Student: What is the target, and where does the binder sit?

Tutor: It is subtilisin inhibitor 1 from Triticeae. The binder, a nanobody, is modelled against a helix, a neighbouring strand and the loop joining them.

Student: Here is the target: MSTAKTSWPEVVGWPAAQAVTQVGTDRPDVAIEVLPSGTNVTPGFSNKRVRVFFDGTGSVEATPTVG
And the starting nanobody: QVQLQESGGGLVQAGGSLRLSCAASGNIKSIYVSGWYRQAPGKERELVASIDDGGITNYADSVKGRFTISRDNAKNTVYLQMNSLKPEDTAVYYCAAAIDIGTNYPPGSITFRFYWGQGTQVTVSS

This is the structural model for those sequences.
Amino acid sequence: MSTAKTSWPEVVGWPAAQAVTQVGTDRPDVAIEVLPSGTNVTPGFSNKRVRVFFDGTGSVEATPTVG
Amino acid sequence: QVQLQESGGGLVQAGGSLRLSCAASGNIKSIYVSGWYRQAPGKERELVASIDDGGITNYADSVKGRFTISRDNAKNTVYLQMNSLKPEDTAVYYCAAAIDIGTNYPPGSITFRFYWGQGTQVTVSS
Repeated sequence: MSTAKTSWPEVVGWPAAQAVTQVGTDRPDVAIEVLPSGTNVTPGFSNKRVRVFFDGTGSVEATPTVG
Repeated sequence: QVQLQESGGGLVQAGGSLRLSCAASGNIKSIYVSGWYRQAPGKERELVASIDDGGITNYADSVKGRFTISRDNAKNTVYLQMNSLKPEDTAVYYCAAAIDIGTNYPPGSITFRFYWGQGTQVTVSS
């Protein structure tokens, strides 16, 4: 387990559920938001949150990051 | 408070079968993805199988064709049917899931947290 990981570029293009699995395995301390492409989100930063945006095929469209 | 409880582990001879169960209890609004992980002595924990809310499954190469993940949404329970067991399958098996407990803000947002069970030992003798 690494609580230092803050970015998951390797999951871009993966099915969103597999990306969530990887994020949760690497950072069990974060809350994970799973959001359709284009979803408006609350502004601000959190060191305990990772947002995963998915496209119309259910694939991760952008690198999930802590924030 | 969400709790995950594994059951069904034990000692089995090579070529045998076991069925693991993982029951989730507590204030659960929804489960996005559930999975089984295993950790053998001296090794890193590895994903064995996962199933998402649409029923899409994923398996580690080492278990494909031998293990089957399934779920019963009414019971918030996920299962792992393990057939054709090998001594190298010996490990502590953990269930884990991304769960929404309904405390999301703003209202209507969906936020998951990852929860882990305590693990159940599977031992496969030759």

Tutor: Numbering runs sequentially along each chain, without an antibody scheme. All structures and binding effects here are computed, not measured.

Student: Assuming Y105M/P106S in CDR3 were built, would it be expected to beat the starting design?

Tutor: Most likely, yes, so it becomes the parent. Y105 has no stable contact, and P106 only grazes target T42. Now M105 lies against target A31 and R49, while S106 hydrogen-bonds to E33 and the T42 backbone. Serine offers donors that proline lacks, though neither substitution can take sole credit.

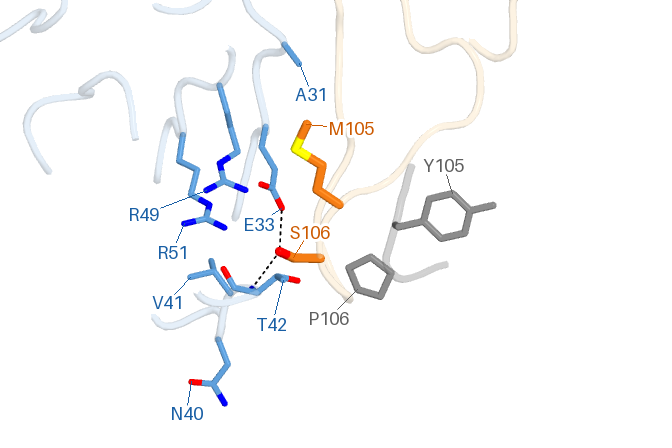
Y105M/P106S near target A31, E33, T42 and R49, with old side chains gray (overlaid on the new pose), new ones orange and target residues blue. Here and below, any dashes link polar atoms that lie close in one sampled model; the text goes by what most predictions agree on, which may be fewer bonds.

Student: Is M105R an upgrade?

Tutor: More of a sidegrade in the predictions, so methionine stays. Arginine gives up the contacts with target A31, R49 and T42, which suggests they contribute little overall.

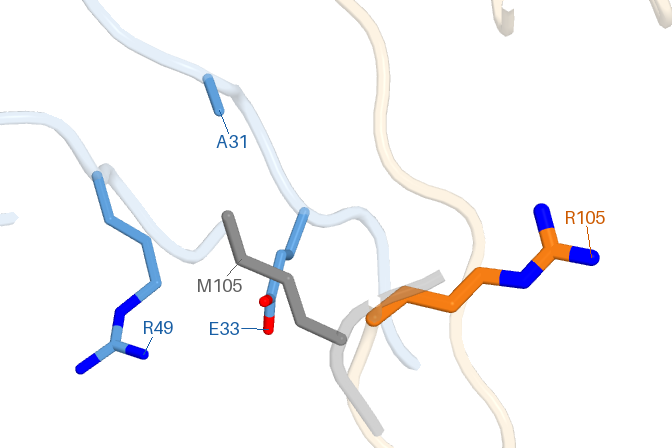
M105R near target A31, E33 and R49.

Student: Does S106W/F112P gain affinity?

Tutor: No, predicted affinity falls sharply, and no reliable pose emerges. Tryptophan lacks serine's hydroxyl, and proline lacks the amide hydrogen useful for F112's backbone pairing with target I32. Either could be responsible.

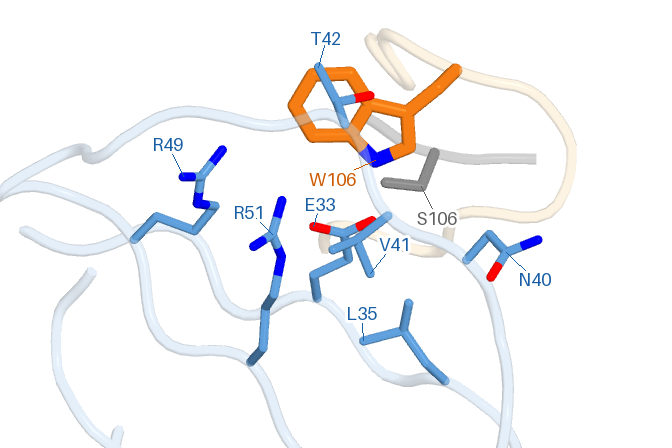
S106W overlaid on the parent's pose, near target E33, T42 and R51.

Student: Would S109Y, also in CDR3, be expected to outdo the parent?

Tutor: Most likely, yes, and it is carried forward. Serine hydrogen-bonds to target E33 and touches L35; tyrosine rests against L35 and T39. The ring's broader surface probably outweighs the lost hydrogen bonds, which include those from binder residues 105 and 106 to target T42.

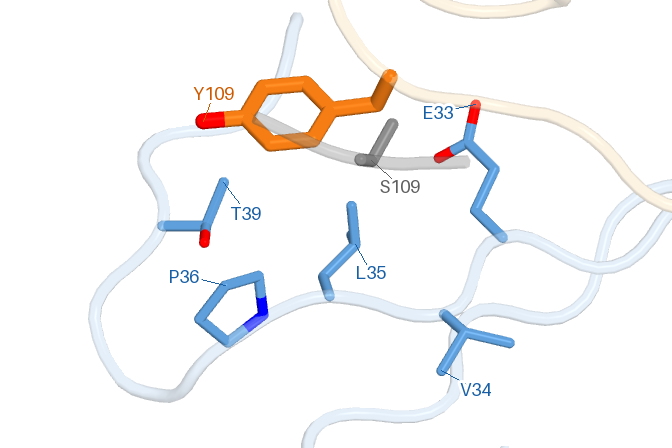
S109Y near target E33, L35 and T39.

Student: Is going back with M105Y an upgrade?

Tutor: It is a predicted sidegrade, and the parent stands. Tyrosine meets target A31 and R49 just as methionine does, so the ring apparently adds nothing.

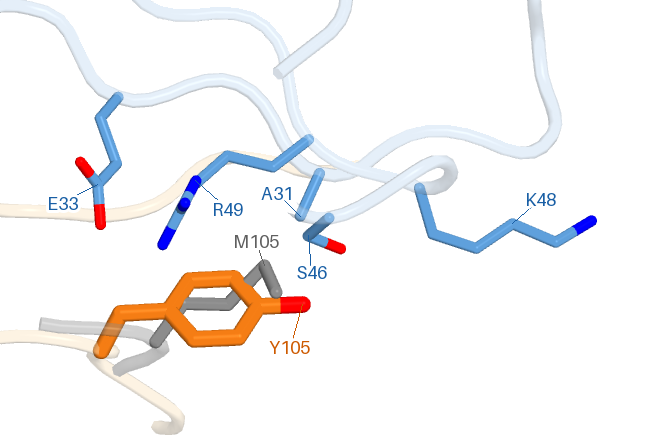
M105Y near target A31 and R49.

Student: Does M105K/T111I raise affinity?

Tutor: No, computed affinity drops steeply. Lysine lets go of target A31 and R49, CDR3 residue 111 shifts from target A31 to E33, and binder S106 loses its bonds to E33. The two substitutions cannot be judged separately here.

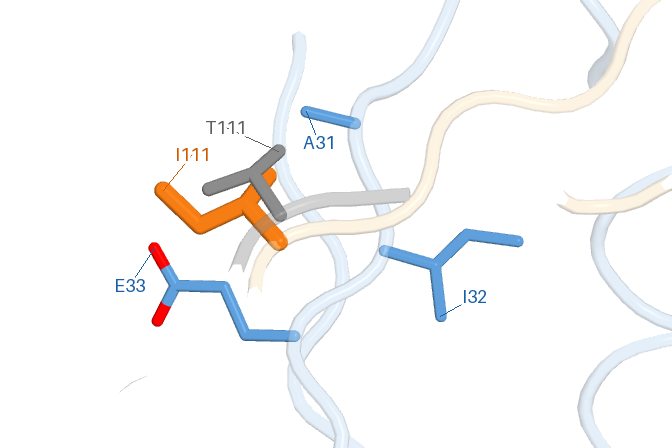
T111I near target A31, I32 and E33.

Student: If V33Y/F114T were made, would it beat the parent?

Tutor: Probably not; it is predicted to fall far short, with no dependable pose. In the parent, V33 of CDR1 touches target A17 and F114 of CDR3 covers G24. Tyrosine might crowd the helix, or threonine might leave it exposed.

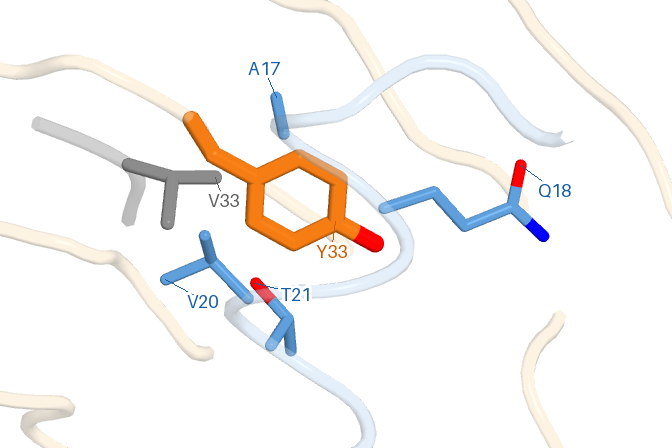
V33Y near target A17, Q18, V20 and T21.

Student: Is S106Y an upgrade?

Tutor: No, a large predicted downgrade. Serine hydrogen-bonds to target E33 and R51, whereas tyrosine merely leans on T42. A bulky ring seems a poor fit for this polar spot.

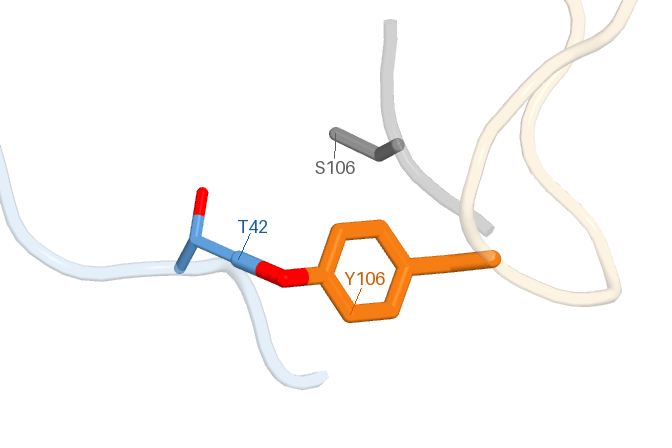
S106Y near target T42, with the parent overlaid on the new pose.

Student: Is M105P a gain-of-affinity substitution?

Tutor: No, it reduces modelled affinity. Proline loses target A31 and R49, and binder S106 releases E33, although new hydrogen bonds form elsewhere. Since arginine sheds similar contacts at no cost, proline's constraint on the loop is the likelier cause.

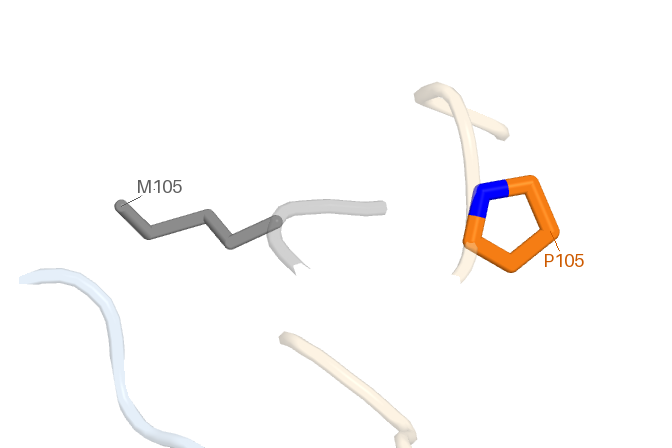
M105P with the parent overlaid on the new pose, and no target residue close enough to draw.

Student: Is F112V predicted to bind better than the parent?

Tutor: Yes, and it is kept. Both residues pair their backbone with target I32, but the side-chain contact moves from V34 to I32. Binder I110 now touches target V34 and pairs with its backbone. Compact, strand-favoring valine plausibly lets CDR3 lie closer along the strand, compensating for the loss of S106's bonds to target E33.

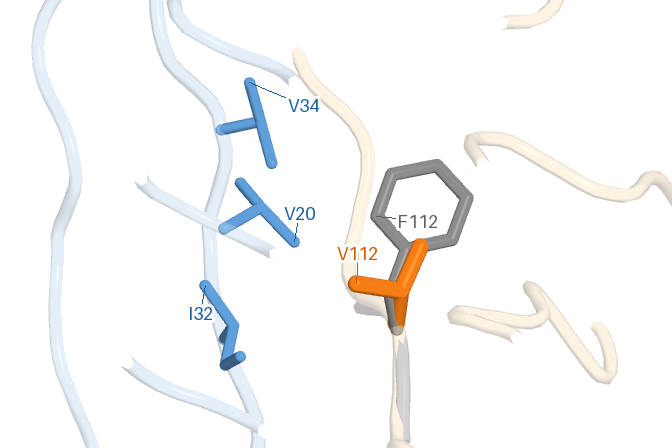
F112V near target V20, I32 and V34.

Student: Is F114W an upgrade?

Tutor: Yes, a predicted upgrade, giving a new parent. Phenylalanine covers target T21 and G24; tryptophan also reaches T25 and P28, and the binder's framework Y37 settles against T25. With no side chain, G24 probably leaves room for a broad, flat ring.

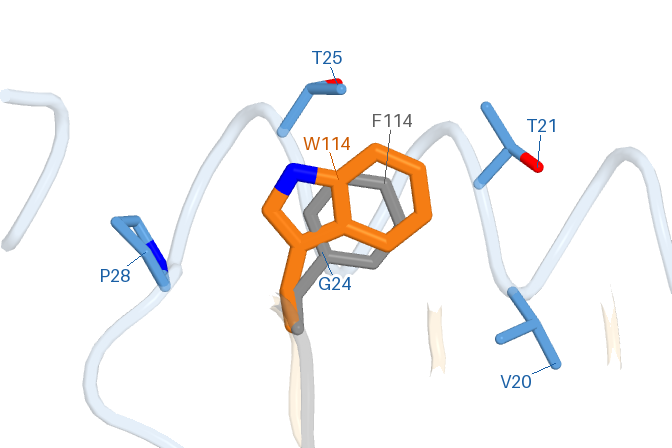
F114W near target T21, G24, T25 and P28.

Student: Does V112K improve affinity?

Tutor: No, it is expected to cut affinity severely, and no trustworthy pose is found. Valine nestles against target I32, a nonpolar setting where lysine's charge would presumably be costly to bury.

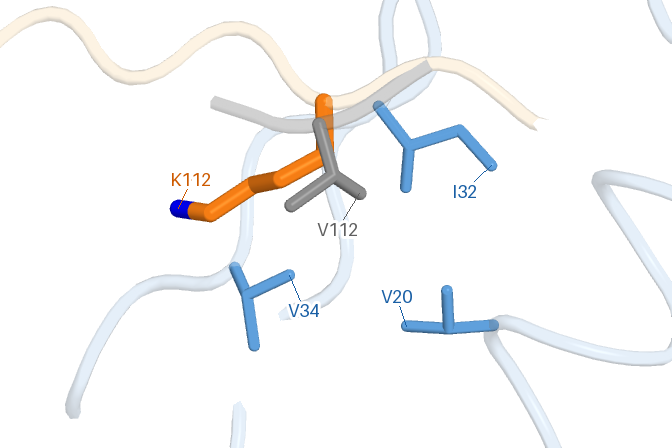
V112K overlaid on the parent's pose, near target V20, I32 and V34.

Student: Suppose Y32L were built in CDR1. Would it beat the parent?

Tutor: Probably not; it trails badly in the predictions, and its placement is uncertain. Tyrosine bridges target A17 and V20 on the helix and V34 on the strand. Leucine is hydrophobic too, but may lack the reach and flat shape required.

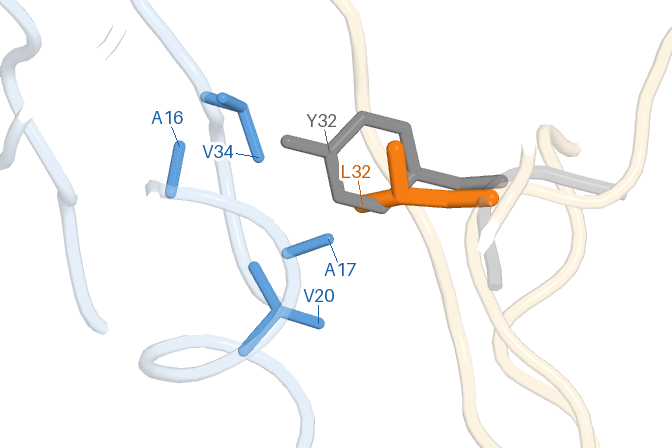
Y32L near target A17, V20 and V34.

Student: Is Y32T/Y109N an upgrade?

Tutor: No, a steep computed downgrade. Threonine only brushes target A17, losing V20 and V34, while asparagine keeps L35 but loses E33 and T39. Binder W114 also slips off target T25 and P28. Losing either ring could contribute.

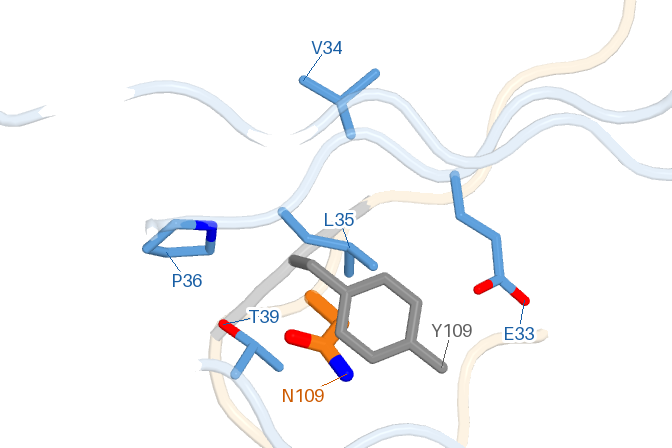
Y109N near target E33, L35 and T39.

Student: Does V112Y gain affinity?

Tutor: No, predicted affinity is much lower. Backbone pairing with target I32 survives, but the ring takes V34, and binder I110 loses both its contact and its backbone pairing there. This mirrors phenylalanine, suggesting that aromatics here keep I110 off the strand.

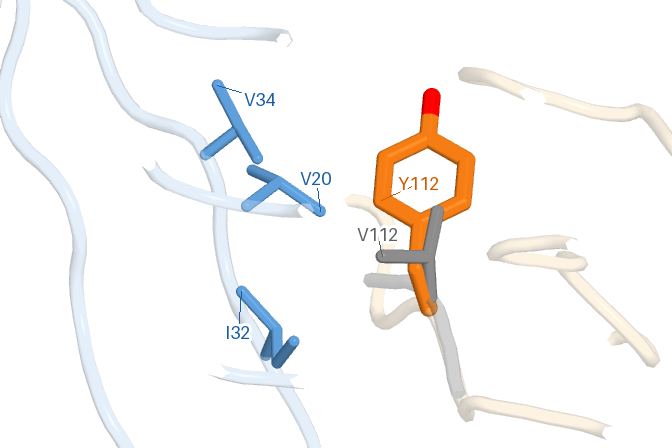
V112Y near target V20, I32 and V34.

Student: Would W114R outperform the parent?

Tutor: Probably not; it is expected to fall well behind. Arginine keeps target T21 and G24 and hydrogen-bonds to the T21 backbone, but misses T25 and P28. Framework residues Y37 and W116 of the binder lose T25 too. The new bond seems a poor trade for that coverage.

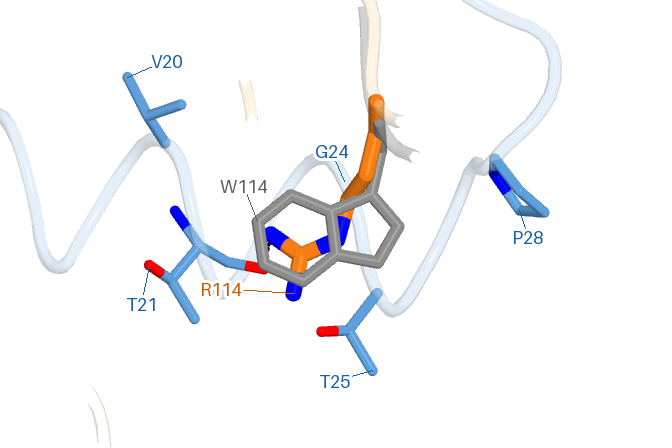
W114R near target T21, G24, T25 and P28.

Student: Is D52L in CDR2 an upgrade?

Tutor: No, the models show a major downgrade. Both residues touch target A17, so the local contact doesn't explain it. Farther away, binder W114 loses target T25 and P28 and W116 loses T25, perhaps because the nanobody shifts on the helix.

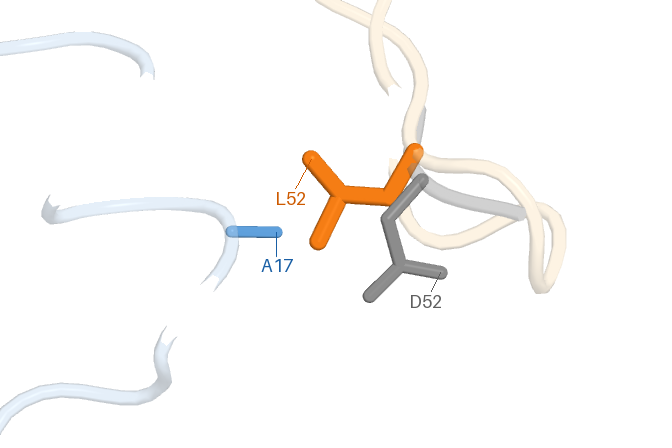
D52L near target A17.

Student: Does I110N/R113M in CDR3 increase affinity?

Tutor: No, calculated affinity declines. Asparagine keeps the backbone pairing with target V34 but loses isoleucine's nonpolar contact. Methionine trades arginine's hydrogen bond to the target D29 backbone for contact with V30 and A31. Either loss might matter.

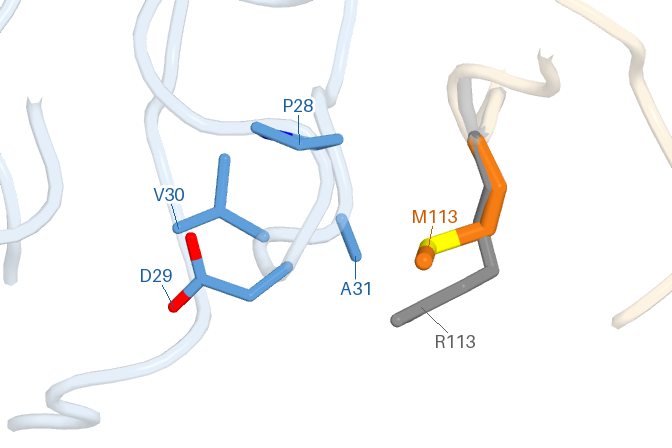
R113M near target D29, V30 and A31.

Student: Assuming T111H were built, would it beat the parent?

Tutor: Probably not; it is predicted to lose by a wide margin. Histidine touches target E33 as threonine does, yet binder W114 leaves target T25 and P28, and W116 leaves T25. The larger ring may displace CDR3, though its own contact offers no clear explanation.

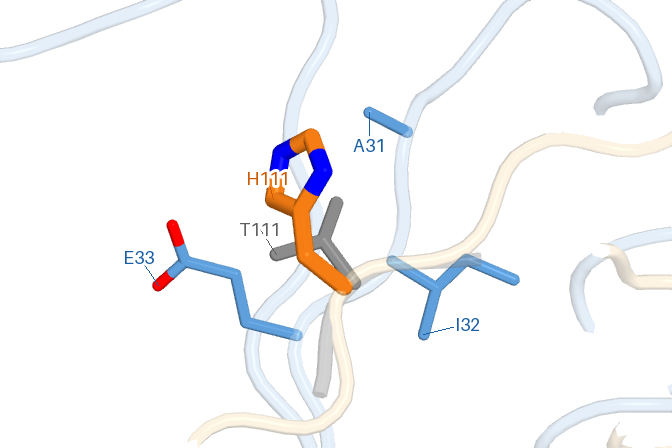
T111H near target A31, I32 and E33.

Student: Which design comes out best?

Tutor: The one carrying Y105M/P106S/S109Y/F112V/F114W. It is predicted to bind far better than the starting nanobody, with a confidently modelled interface.

Its sequence is: QVQLQESGGGLVQAGGSLRLSCAASGNIKSIYVSGWYRQAPGKERELVASIDDGGITNYADSVKGRFTISRDNAKNTVYLQMNSLKPEDTAVYYCAAAIDIGTNMSPGYITVRWYWGQGTQVTVSS

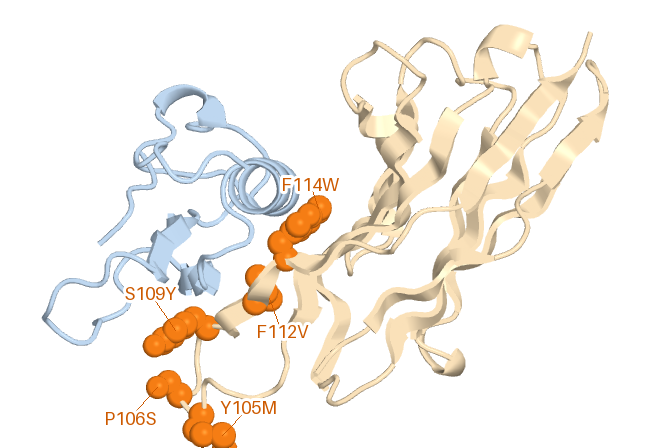
The whole final complex, with the target pale blue, the binder pale orange and side chains that differ from the start as orange spheres.

Student: So what does this target want from a binder?

Tutor: The predictions favor a CDR3 that runs along the target strand, with I110 pairing backbones with target V34 and a compact, nonpolar V112 pairing with I32. Broad aromatics suit the surrounding surface: Y109 against target L35 and T39, W114 across T21, G24, T25 and P28, and Y32 bridging A17, V20 and V34. They also favor keeping the binder's D52 beside target A17 and its small T111 beside E33.

Binder positions 105 and 106 make no steady contact in the final model. Several side chains are tolerated at 105, but proline there and tyrosine at 106 fare poorly. Above all, the predictions argue against aromatics or lysine at 112, giving up the rings at 32 and 114, and changes that pull W114 away from target T25 and P28.